The starting design is a 69-residue minibinder against YciE, a ferritin-like metal-binding protein from Bacteroidota.

Target sequence: MKTTSPSKKPALDNSKLNNFFIDSLQDIYYAEKHLAEALETLEEKATTESLKATFAEHRAVTKGQINRLERVFELMTEQPQTKTCHAIKGIIKEAEAIIKETDSDTITRDAALIMAAQKAEHYEIATYGTLVHLARALEQNKVADLLQETLMEEKAADTALSDIAESFINEMASEEAEENE

Starting binder: NSSSGKSRKERRREAGERFERKLIRVIENLLRFIRENEGLGREQLVASLKIRVRIYVRLLKENLERMAQ

The predicted pose of the binder on its target:
Amino acid sequence: MKTTSPSKKPALDNSKLNNFFIDSLQDIYYAEKHLAEALETLEEKATTESLKATFAEHRAVTKGQINRLERVFELMTEQPQTKTCHAIKGIIKEAEAIIKETDSDTITRDAALIMAAQKAEHYEIATYGTLVHLARALEQNKVADLLQETLMEEKAADTALSDIAESFINEMASEEAEENE
Amino acid sequence: NSSSGKSRKERRREAGERFERKLIRVIENLLRFIRENEGLGREQLVASLKIRVRIYVRLLKENLERMAQ
């Protein structure tokens, strides 16, 4: 019969799933830090004051999510450290390409930046959705509860971006003509 | 130049009215979630929900201003 000894850094039962879970936490920790930095650039490059404010507000939520991940690492008795997230790097590169390829001060840029932001939100929804179930399987229910809070926040952020796009941004962007027309 | 019987301005107003109702519903739900989660040791989640309320209040204000134009 297995004992119910307190969890310790990787000594508990050296589970393959536990190691993958910790690696995945490090991966999303990297992603959150880089997303927070990218949101500052998105705020600067956005055209409408509404979208600028939305990106600034989303950055504040993301910084809170970074702090929440640090609490998760504490509960897992792990040092918070990052592991390169290739997915978020690619998503950020696409956002940078949008900035390069759209004219400054256009609503078309805003519509395109919303798409880039929603790609990031859906990546996080997929990742946190899985992390919650993995934490439950590892019997880390406090950790799962914290990760569930982040999952709820990311789903709401995605919905807010759709609402902003559908309010006036997409319509106004559709009215912008090319300069030689 | 619409032959549908509605002007562009009228269509925009109707869309704005539908959006207004959606925004109010979202705000009401967020306020309910805040009440349900206060006092349960979920202060960071509650803070993020309050940030979300501010986003939607701003959207509602902007939508009303746009409809008034």

The binder's second helix lies along a mostly helical target surface, meeting residues from Ser50 to Arg68 and from Glu149 to Glu171. Its first helix adds contacts through Arg8, Phe19 and Lys22. All structures and effects described here are computed predictions, not measurements. Each variant is built on and compared with the reference, the best design so far.

## Variant 1: Q44D+Y56H

The prediction for Q44D+Y56H is strongly affinity-reducing. Binder Gln44 hydrogen-bonds to the backbone of target Gly64 and rests against Arg68, while binder Tyr56 covers target Ala160 and hydrogen-bonds to Asp163. The shorter replacements may not reach these partners, but the variant cannot be placed reliably, so its contacts are unknown.

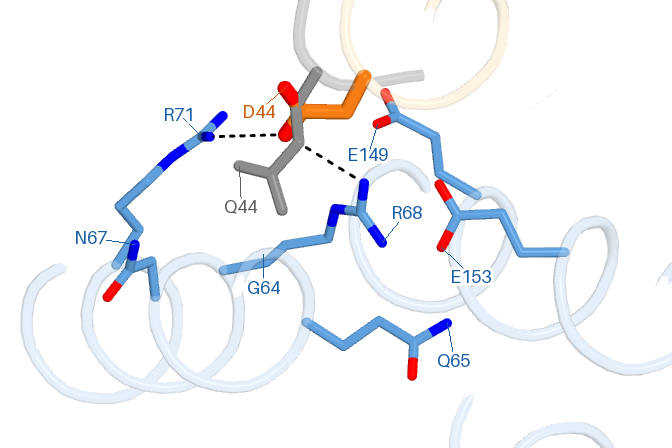
Q44D near target Gly64 and Arg68, with the old side chain gray, the new one orange and target residues blue. Here and below, any dashes link polar atoms that lie close in one sampled model; the discussion ignores those that don't recur across predictions.

## Variant 2: F19A+L59N

F19A+L59N is expected to weaken the complex greatly. Binder Phe19 leans on target Asp163 and Ser167, and binder Leu59 on target Ile164. No dependable arrangement emerges, perhaps because alanine removes the ring and asparagine puts a polar amide against a hydrophobic side chain.

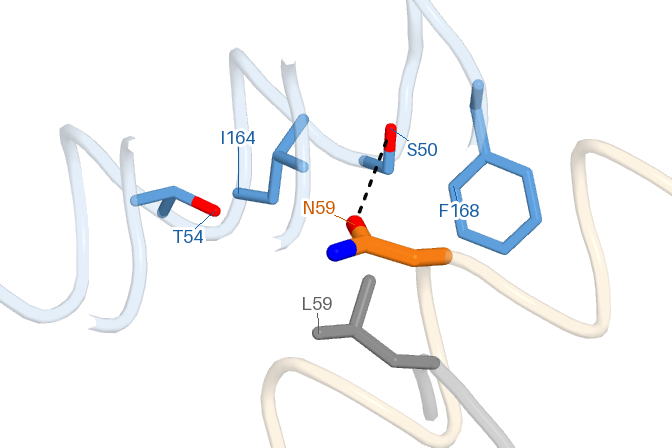
L59N near target Ile164 and Phe168.

## Variant 3: R12F+R66P

Placed in the reference, R12F+R66P shifts predicted binding sharply for the worse. Binder Arg12 only grazes target Glu171, whereas binder Arg66 forms a salt bridge with it, hydrogen-bonds to the Ser167 backbone and lies against Phe168. Proline cannot supply those polar interactions and may distort the helix, though the variant's placement is uncertain.

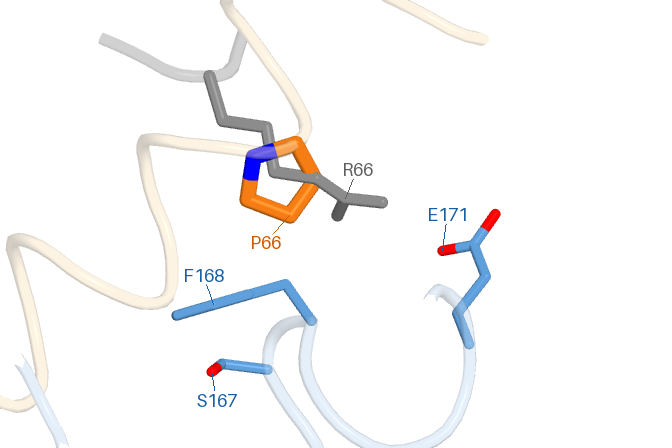
R66P overlaid on the reference pose, near target Ser167, Phe168 and Glu171.

## Variant 4: R8K+R12W

R8K+R12W is modelled as strongly affinity-reducing. Lysine keeps the charge with which binder Arg8 pairs with target Glu175 but has less reach, and tryptophan adds bulk near target Glu171. With no trustworthy geometry for the variant, these modest contacts do not explain so large a loss.

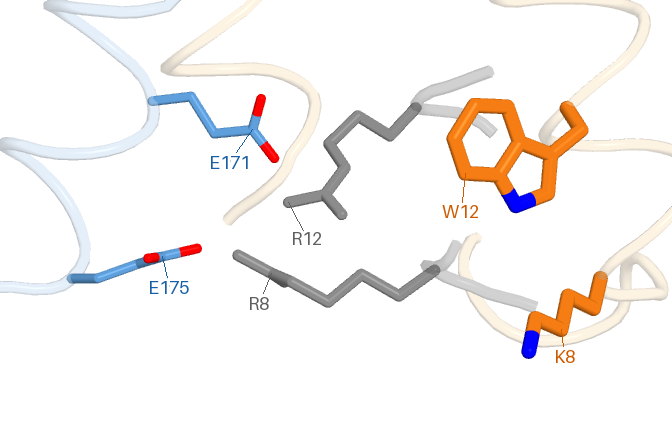
R8K+R12W overlaid on the reference pose, near target Glu171 and Glu175.

## Variant 5: R42Q+L59S

Expect a much weaker complex from R42Q+L59S. Arg42, in a binder loop, only brushes target Glu149, while binder Leu59 sits against target Ile164. The new contacts are unresolved. Serine, like asparagine earlier, may be too polar for position 59, although neither is tested alone.

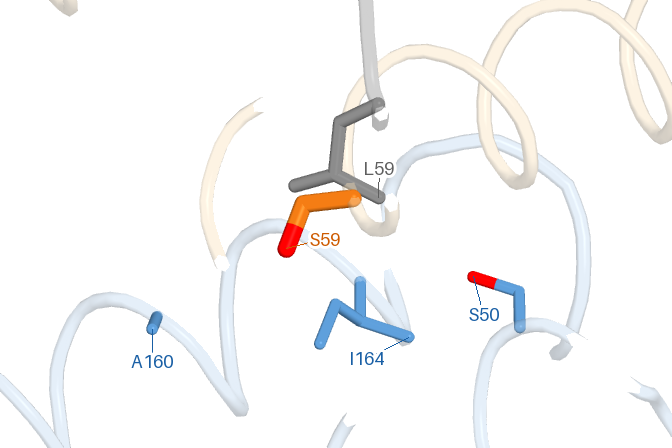
L59S overlaid on the reference pose, near target Ile164.

## Variant 6: Q44M+R52M

Q44M+R52M moves computed binding in a very unfavorable direction. Binder Gln44 and Arg52 hydrogen-bond to the target backbone at Gly64 and Glu153, respectively. Methionine is long and flexible, but its side chain donates no hydrogen bond, which may be why the variant finds no convincing fit.

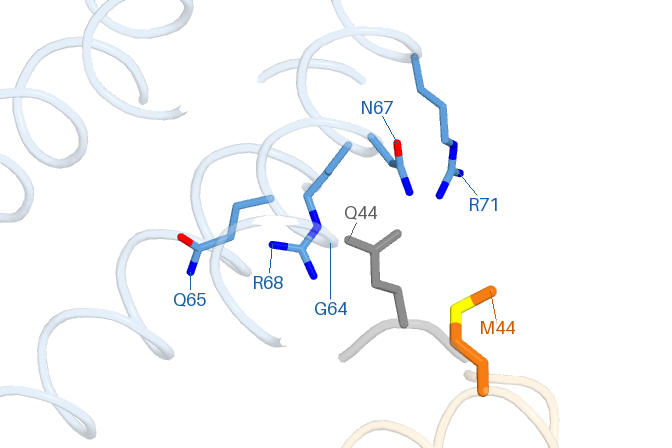
Q44M overlaid on the reference pose, near target Gly64 and Arg68.

## Variant 7: S48R+E62V

For S48R+E62V, the prediction is a large loss of affinity. Binder Ser48 fits against target Val61 and hydrogen-bonds to Glu153, and binder Glu62 hydrogen-bonds to target Ser50. The variant's position is unclear, but arginine plausibly crowds the serine's site, and valine cannot replace the glutamate's bond.

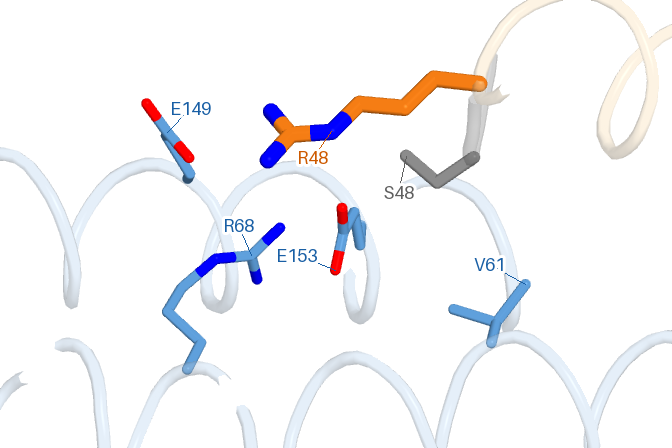
S48R overlaid on the reference pose, near target Val61 and Glu153.

## Variant 8: R8E+R58A

R8E+R58A is expected to destabilize the complex severely. Binder Arg8 pairs with target Glu175, while binder Arg58 pairs with target Glu57 and hydrogen-bonds to Thr54. No clear binding mode results, possibly because glutamate turns the first attraction into repulsion and alanine removes the second.

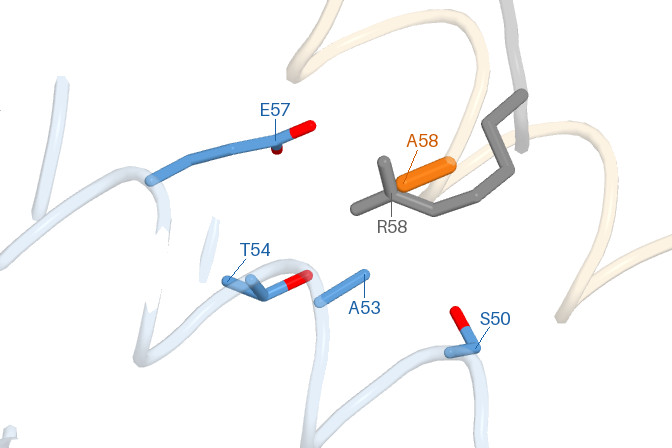
R58A overlaid on the reference pose, near target Thr54 and Glu57.

## Variant 9: R58F+E62K

Introduced into the reference, R58F+E62K makes modelled binding far less favorable. Phenylalanine cannot reproduce binder Arg58's polar links to target Thr54 and Glu57, and lysine reverses the charge facing target Ser50. Either could be responsible, and the new contacts cannot be assigned.

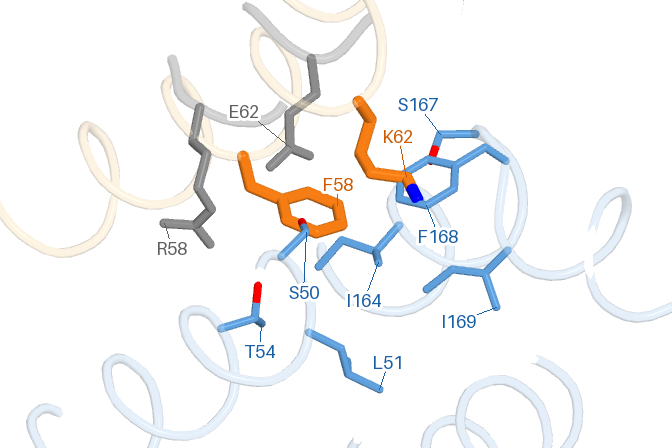
R58F+E62K overlaid on the reference pose, near target Ser50, Thr54 and Phe168.

## Variant 10: R8H+Q44N

The computed effect of R8H+Q44N is strongly affinity-reducing. Histidine, mostly neutral, is a poor substitute for arginine opposite target Glu175. Asparagine keeps the amide of binder Gln44 but is one carbon shorter and may miss target Gly64. Without a reliable model of this complex, both explanations remain inferences.

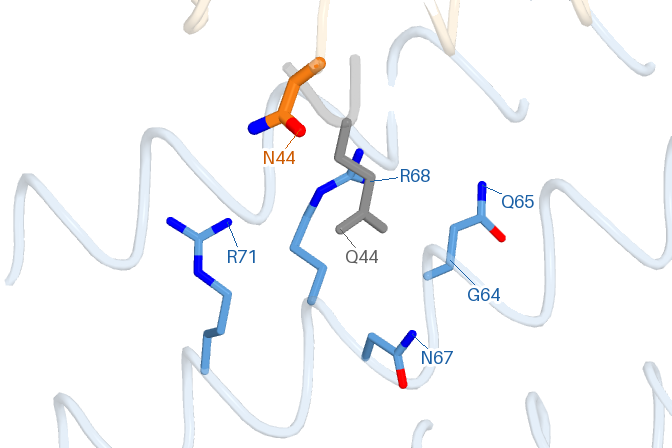
Q44N overlaid on the reference pose, near target Gly64 and Arg68.

## Variant 11: I51L+R52Q

I51L+R52Q is expected to strengthen the complex greatly, and it becomes the reference. Binder Arg52 hydrogen-bonds to the backbone of target Glu153 and lies over Ala156 and Ala157. Its replacement, Gln52, rests on target Ala156 and bonds to that residue's backbone instead. A compact, neutral amide may suit this patch, where small alanines leave the backbone accessible.

Binder Ile51 sits snugly against target Glu57 and Val61, whereas leucine only skims them and Ala60. Elsewhere, binder Lys22 gains a salt bridge to target Glu166, and binder Arg58 loses its hydrogen bond to target Thr54. The contacts make glutamine the more plausible contributor, but the substitutions are not tested separately.

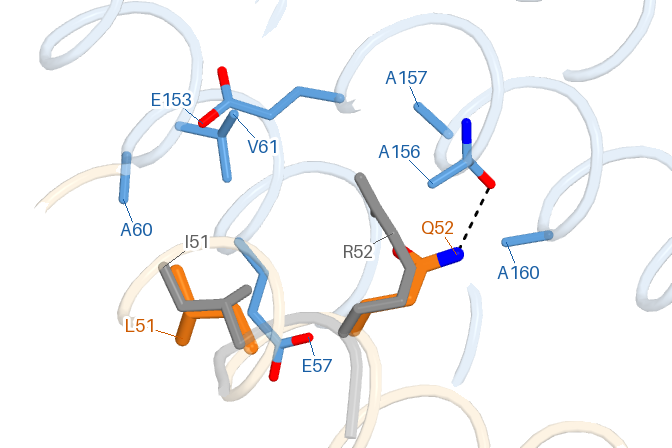
I51L+R52Q near target Glu57, Val61, Glu153 and Ala156.

## Variant 12: Q52Y+Y56H

In the new reference, Q52Y+Y56H shifts predicted binding steeply downward. A bulky tyrosine may not fit where binder Gln52 meets target Ala156, and histidine may fall short of binder Tyr56's reach to target Ala160 and Asp163. The modelled arrangement is too uncertain to confirm either idea.

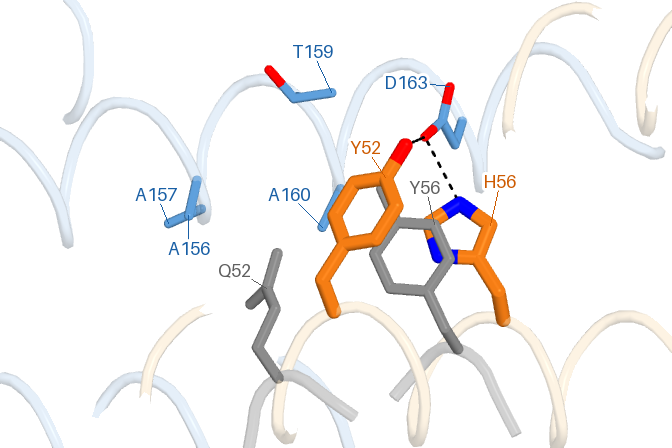
Q52Y+Y56H near target Ala156, Ala160 and Asp163.

## Variant 13: K22H+S48V

K22H+S48V is predicted to be heavily affinity-reducing. Histidine probably forfeits binder Lys22's salt bridges to target Asp163 and Glu166, and valine lacks the hydroxyl that links binder Ser48 to target Glu153. How the variant sits is undetermined.

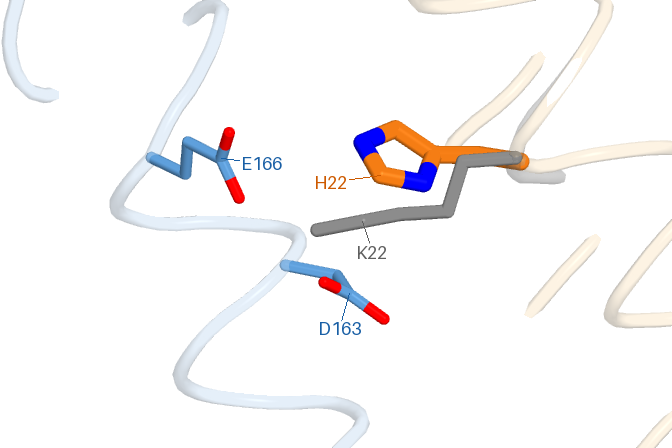
K22H overlaid on the reference pose, near target Asp163 and Glu166.

## Variant 14: R12N+Q44L

A far weaker complex is expected from R12N+Q44L. Binder Arg12 has no steady partner in this reference, while binder Gln44 still bonds to the backbone of target Gly64, which leucine's side chain cannot do. That points tentatively to position 44, though the variant yields no credible contacts to check.

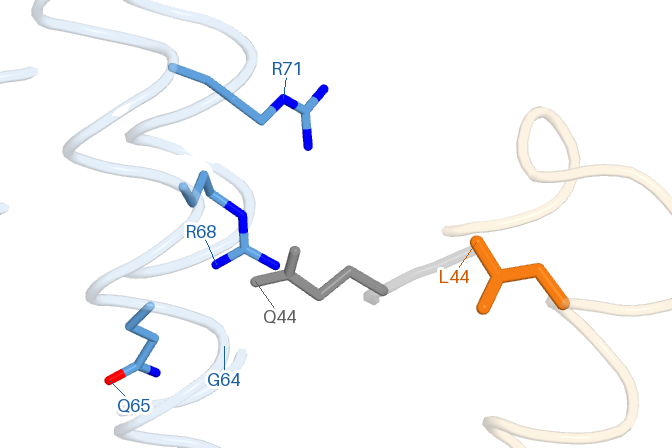
Q44L overlaid on the reference pose, near target Gly64 and Arg68.

## Variant 15: F19M+L51I

Placed in the reference, F19M+L51I shifts predicted binding favorably, and both substitutions are kept. Binder Phe19 rests only on target Ser167 in this reference, whereas Met19 lies against both Glu166 and Ser167, perhaps because a flexible chain follows the surface better than a ring.

Restoring binder Ile51 recovers close contact with target Glu57 and Val61. Binder Arg58 also regains its hydrogen bond to target Thr54, and binder Leu59 now meets target Phe168. Either substitution, or both, could account for the gain.

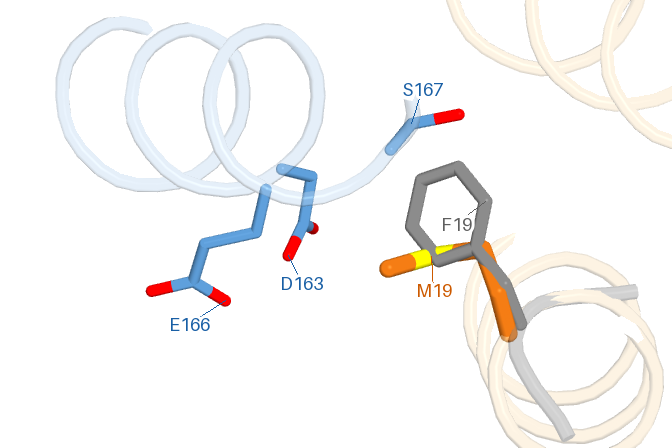
F19M near target Asp163, Glu166 and Ser167.

## What the predictions favor

The best design overall is variant 15: NSSSGKSRKERRREAGERMERKLIRVIENLLRFIRENEGLGREQLVASLKIQVRIYVRLLKENLERMAQ

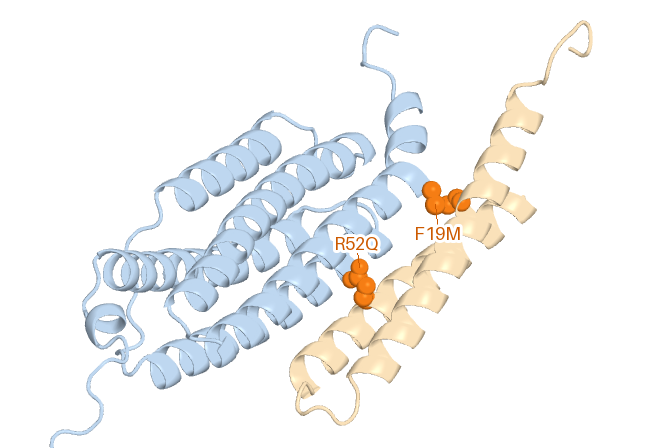
The final complex, with the target pale blue, the binder pale orange and side chains that differ from the start as orange spheres.

This design differs from the start by F19M+R52Q and is predicted to bind far better. Because substitutions come in pairs throughout, preferences at single positions are inferred.

The binder's second helix carries most of the interface. There, the predictions favor glutamines at 44 and 52 that reach the target backbone, a small hydroxyl at 48 for target Glu153, and tyrosine at 56 for target Asp163. Binder Leu45, Ile51, Ile55 and Leu59 supply nonpolar packing, the last against target Ile164 and Phe168. Binder Glu62 and Arg66 add hydrogen bonds to target Ser50 and Ser167, respectively. On the first helix, a sizeable nonpolar side chain such as methionine suits position 19.

The target's acidic residues favor positive partners: binder Arg12 for Glu171, Lys22 for Asp163, and Arg54 and Arg58 for Glu57. The predictions argue against removing such charge pairs, shortening Gln44 or Tyr56, replacing hydrogen-bonding side chains with nonpolar ones, placing bulk at 48 or an aromatic ring at 52, making 59 polar, or putting proline in the binding helix.